Tuning a minibinder against an HNH nuclease domain-containing protein

The target is an HNH nuclease domain-containing protein from Actinomycetes, possibly just one domain of the full protein. Its binding site combines a helix rich in hydrophobic side chains with neighboring loops that carry charged ones.

Target sequence: MNTQAAMVELLRAGHSDKAIARQLHTHRRKVREARLHIGLAPHRPGPAPSTPEDVFWRRTQPTDDGHLLWPGPGRQLRGGDNKVSVYRVAFRIGTGREPEGIVTNGCGRAGCVHPSHVEDQPMRQQYKAIFGGVTA

Starting design, a 68-residue minibinder: SPYERQFMLLASVFRRAKREDLSKAQLERFLKELKTQLRLVKKYLGDKKMIRELEEMIKYVEEKIAAQ

The target's helix presents P122, M123, Q126, Y127, I130 and F131, and its loops supply R97, E100 and E119. The binder meets them mainly with its first two helices. Each mutant makes one replacement in the current lead, the best design so far, and is compared with it. All structures and outcomes here are computed predictions, with nothing measured at the bench.

What happens with R16T? In the starting design, this arginine on the binder's first helix forms a salt bridge with target E119 and rests against Y127.

Result: Predicted affinity is lower. Threonine keeps the Y127 contact and hydrogen bonds to E119, but a neutral hydroxyl is probably a poor substitute for the charge pair.

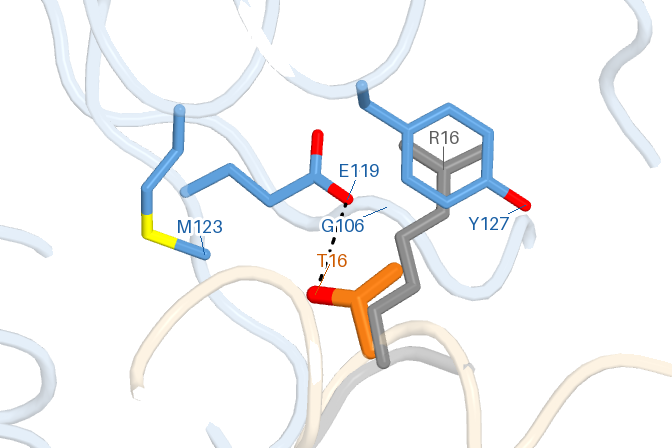
R16T, with the old side chain in gray, the new one in orange, and target G106, E119, M123 and Y127 in blue. Each close-up shows one of several predicted models, with close polar atoms joined by dashes; some don't hold up in repeat predictions, and the text doesn't count them.

How does F30T fare? This phenylalanine on the binder's second helix lies against target I130 and F131.

Result: The mutant is predicted to bind far worse. It cannot be placed reliably on the target, so its contacts are unknown, though losing a large hydrophobic ring plausibly undermines the interface.

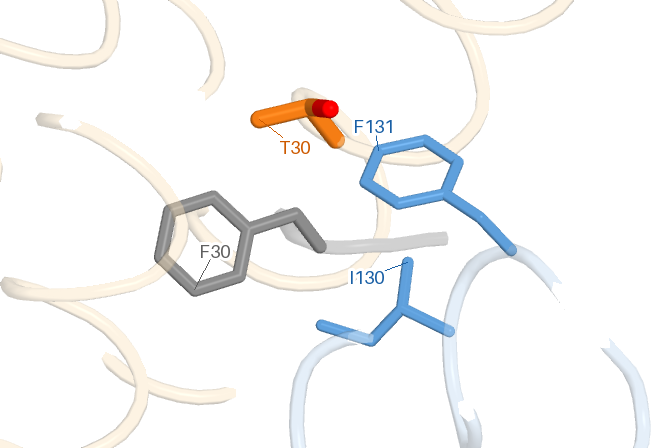
F30T beside target I130 and F131.

What does an extra methyl group do in S12T? The serine, on the first helix, touches target M123.

Result: This replacement is predicted to be harmful. Threonine still touches M123, so the contacts offer no clear cause; there may be little room for anything larger than serine.

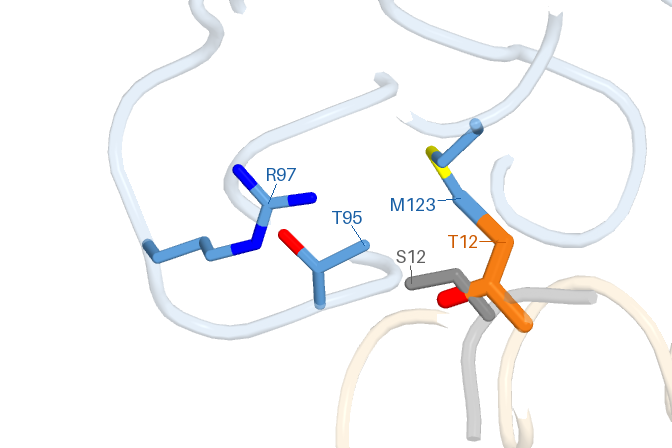
S12T with target T95, R97 and M123.

What about E33H, on the second helix, where glutamate sits against target I130?

Result: Predicted affinity is higher, and E33H joins the current lead. Histidine keeps the I130 contact, while binder R29 gains a hydrogen bond to that residue's backbone. Removing a negative charge from beside a hydrophobic side chain may be what helps.

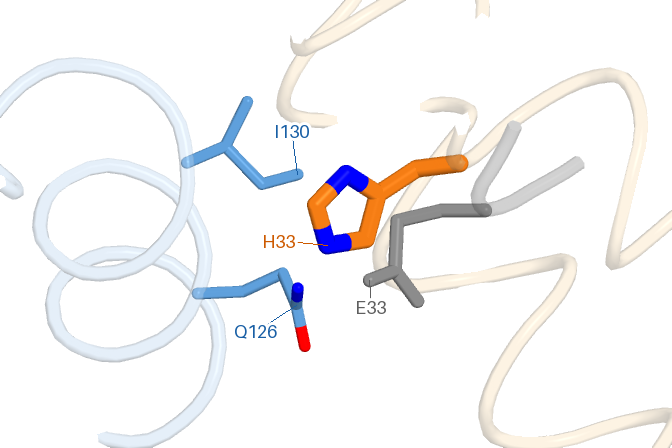
E33H with target Q126 and I130.

Does the charge reversal D47K matter? This aspartate lies in a binder loop and has no lasting contact with the target.

Result: Predicted affinity is about the same, and the current lead stays. Lysine also stays off the target. Binder Q26 picks up contacts with target V134 and T135, to no evident benefit.

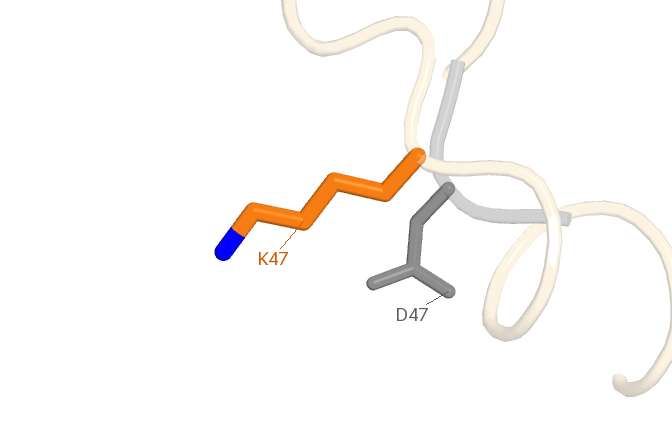
D47K, with no target residue near enough to show.

What comes of Q6R, at a first-helix glutamine that only grazes target Q126?

Result: The prediction is essentially unchanged, so glutamine stays. Arginine finds no stable partner, suggesting that this position contributes little.

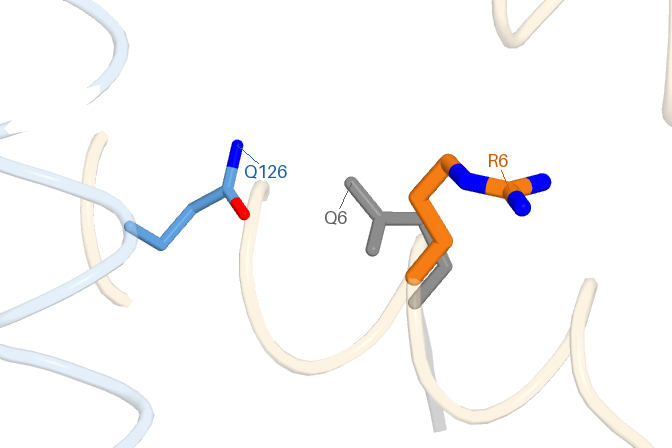
Q6R near target Q126.

How does the interface respond to M8E? The methionine, on the first helix, leans on target R97.

Result: The mutant comes out ahead in the prediction and becomes the current lead, carrying E33H with it. Glutamate still lies along R97, now forms a salt bridge with it, and also touches M123. The charge pair is the likely reason, although binder R5 also gains contact with target P122, and binder Q26 a hydrogen bond to the target backbone at V134.

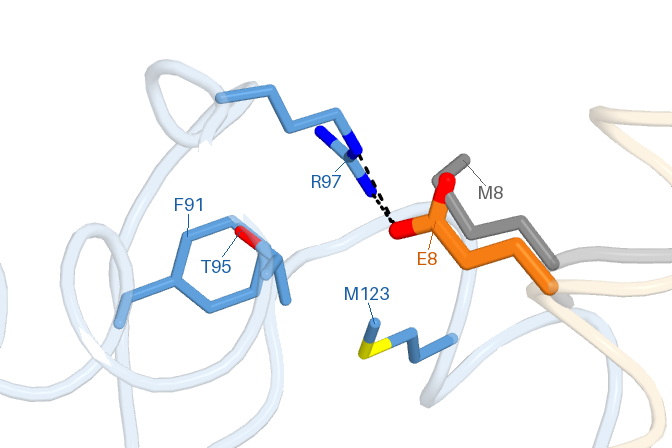
M8E among target F91, T95, R97 and M123.

What does an acid do in Q26E? This second-helix glutamine touches target F131 and V134 and hydrogen bonds to the V134 backbone.

Result: The replacement is predicted to be harmless but brings no gain, and it is dropped. Glutamate keeps the packing without the hydrogen bond, which suggests that the bond is dispensable.

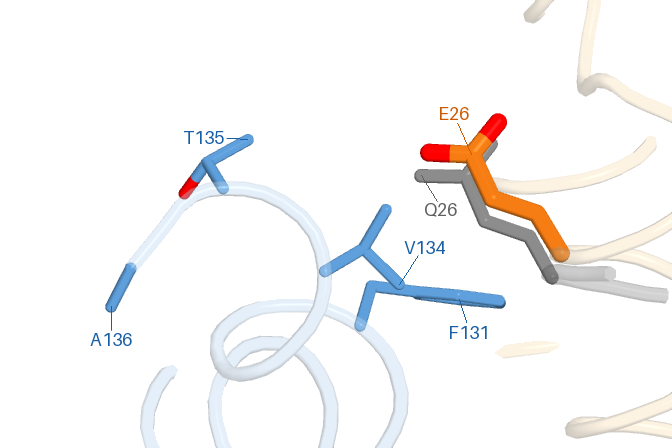
Q26E with target F131, V134, T135 and A136.

And D47S, which puts a small neutral residue in place of the loop aspartate away from the interface?

Result: The two designs are about level in the prediction, and aspartate remains. Serine, like lysine, makes no lasting target contact, so charge here seems unimportant.

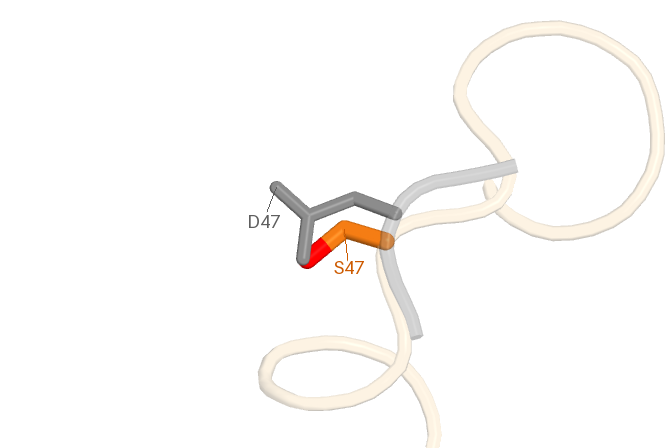
D47S, with no target residue in range.

What happens when S12E puts glutamate in place of the serine touching target M123?

Result: Predicted affinity is lower. The new side chain reaches target T95 as well as M123 and forms a salt bridge with R97, but binder E8 loses its own bridge to that arginine. E12 also lies near the negative target D120. It probably trades one charge pair for another while adding repulsion and bulk.

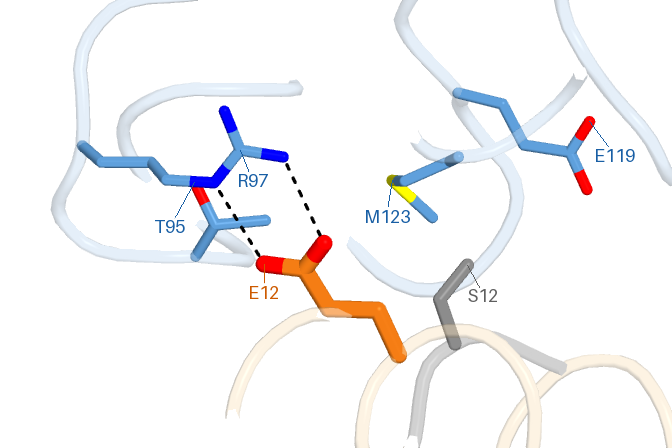
S12E among target T95, R97, E119 and M123.

How does an aromatic ring fare in L9F? This first-helix leucine nestles among target P122, M123 and Q126.

Result: The mutant falls far behind in the prediction. Phenylalanine touches the same residues, but binder R5 leaves target P122 and sits near the positive R97, and binder Q26 loses its hydrogen bond. The larger ring may disturb how the binder is seated.

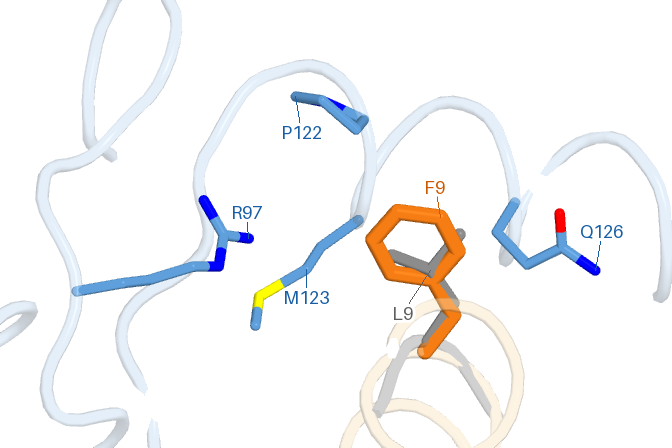
L9F with target R97, P122, M123 and Q126.

What about R16I, a hydrophobic replacement for the arginine that pairs with target E119 and touches Y127?

Result: Predicted affinity is far lower. Isoleucine touches E119, M123 and Y127 but cannot form a salt bridge, and the bridge from binder E8 to target R97 disappears too. Binder R19 pairs with E119 instead, apparently without compensating. Together with R16T, this points to a need for a long, positive side chain here.

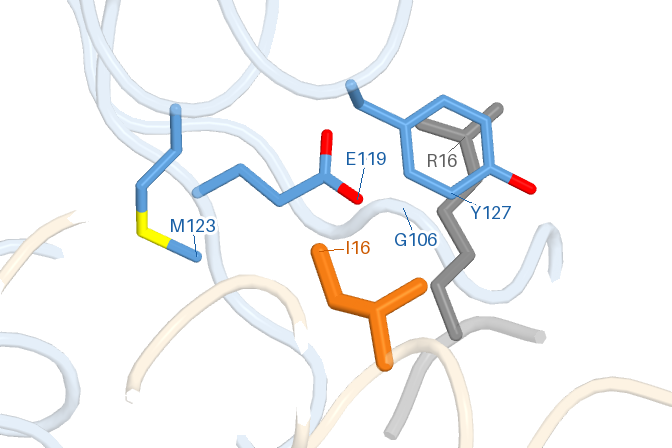
R16I with target G106, E119, M123 and Y127.

Does Q6H make a difference, where the binder's glutamine brushes target Q126?

Result: Predicted binding hardly moves, and the current lead stands. Histidine makes similarly slight contact, as might be expected at the edge of an interface.

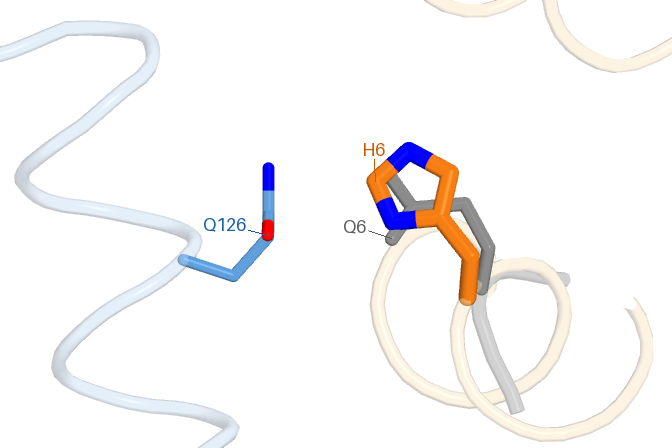
Q6H near target Q126.

What follows from H33Q, which exchanges the histidine against target I130 for a neutral amide?

Result: The mutant is predicted to bind about as well, and histidine stays. Glutamine also touches I130. Since it resembles the original glutamate without the charge, the earlier gain probably owes more to losing the acid than to adding a ring.

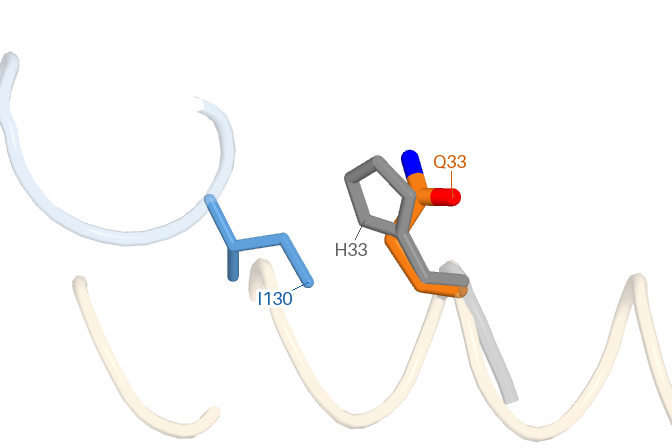
H33Q beside target I130.

How does L9V fare, shortening the leucine that meets target P122, M123 and Q126?

Result: It is predicted to be very harmful. Valine no longer reaches P122; binder R5 also loses P122, and binder V13 loses target I130. With both larger and smaller residues far behind, leucine's particular shape appears to matter.

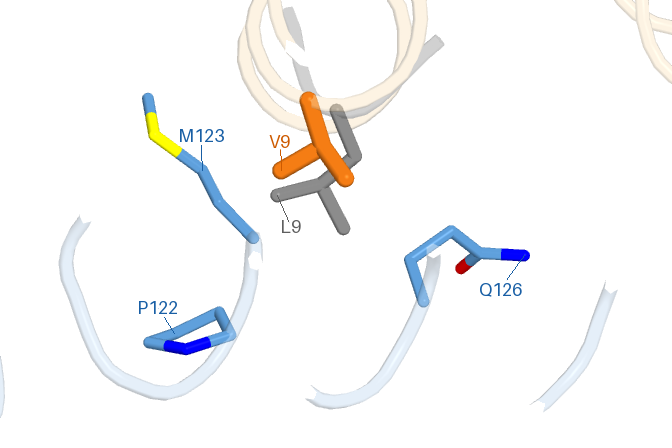
L9V with target P122, M123 and Q126.

What does L22K do? This leucine, in the loop between the binder's first two helices, rests on target F131.

Result: The mutant is predicted to bind better, and L22K joins M8E and E33H in the current lead. Lysine keeps the F131 contact and both touches and hydrogen bonds to Y127, while binder A17 regains contact with F131. Its hydrocarbon stem likely does leucine's job as its amino tip reaches the tyrosine.

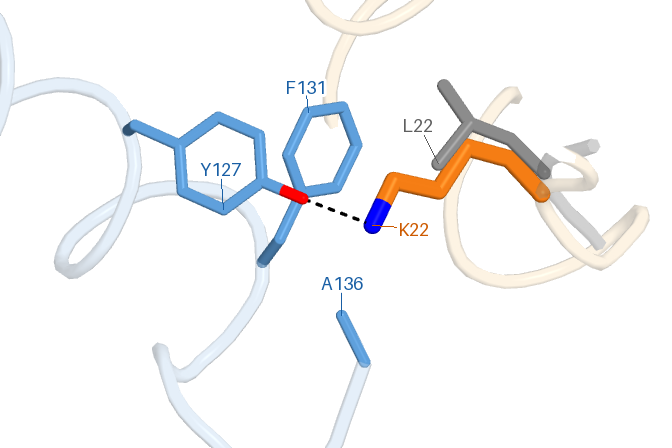
L22K with target Y127, F131 and A136.

What if H33I sets a purely hydrophobic residue where histidine meets target I130?

Result: Predicted affinity is about the same, so the replacement is not kept. Isoleucine holds the I130 contact, and binder L10 now touches target Q126. Extra hydrophobicity seems to add little once the acid is gone.

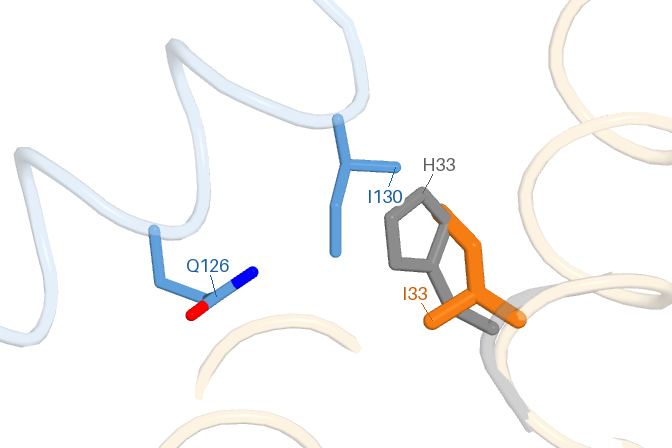
H33I with target Q126 and I130.

What is the effect of R5Q? This first-helix arginine forms a salt bridge with target E100 and touches P122, while lying near the like-charged R97.

Result: The prediction is roughly a tie, and arginine stays. Glutamine has no persistent target contact. Relief from R97's repulsion may offset the lost attraction to E100.

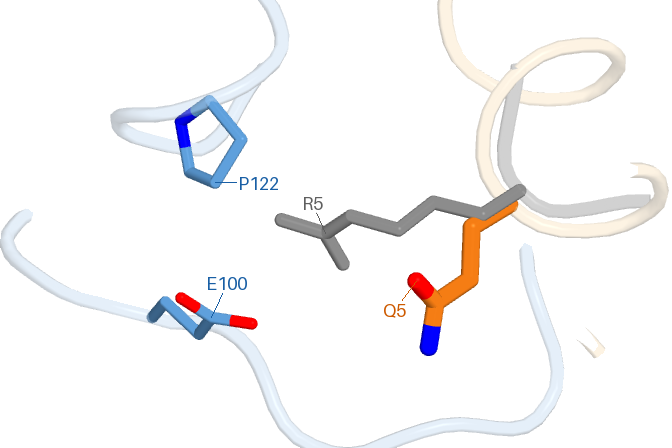
R5Q with target E100 and P122.

The best design overall carries M8E, L22K and E33H. It is predicted to bind far better than the start, and its interface is modelled with confidence.

Final sequence: SPYERQFELLASVFRRAKREDKSKAQLERFLKHLKTQLRLVKKYLGDKKMIRELEEMIKYVEEKIAAQ

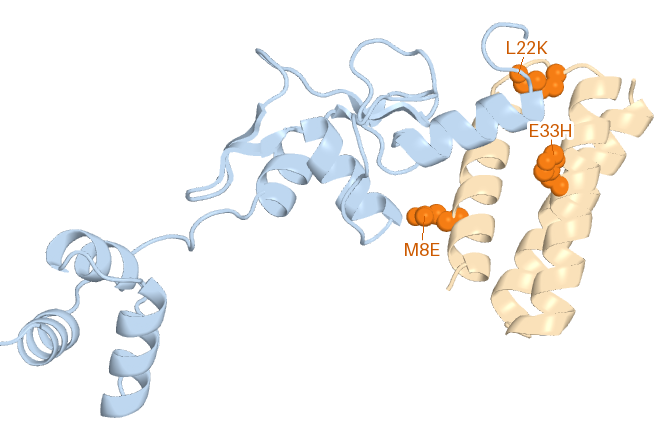
The final complex, with the target in pale blue, the binder in pale orange and the changed side chains as orange spheres.

The predictions favor a binder that fits the target's hydrophobic helix closely: leucine at binder position 9 against P122, M123 and Q126, a small serine at 12 beside M123, and phenylalanine at 30 over I130 and F131. Around that core, they favor glutamate at 8 for target R97, arginine at 16 for target E119, and lysine at 22 for target Y127 and F131. At 33, histidine, glutamine and isoleucine serve about equally, while binder positions 5, 6, 26 and 47 tolerate the replacements tried. The changes to avoid, on these predictions, are resizing L9, enlarging S12, trading R16 or F30 for a shorter neutral residue, and returning an acid to position 33 beside the target's I130.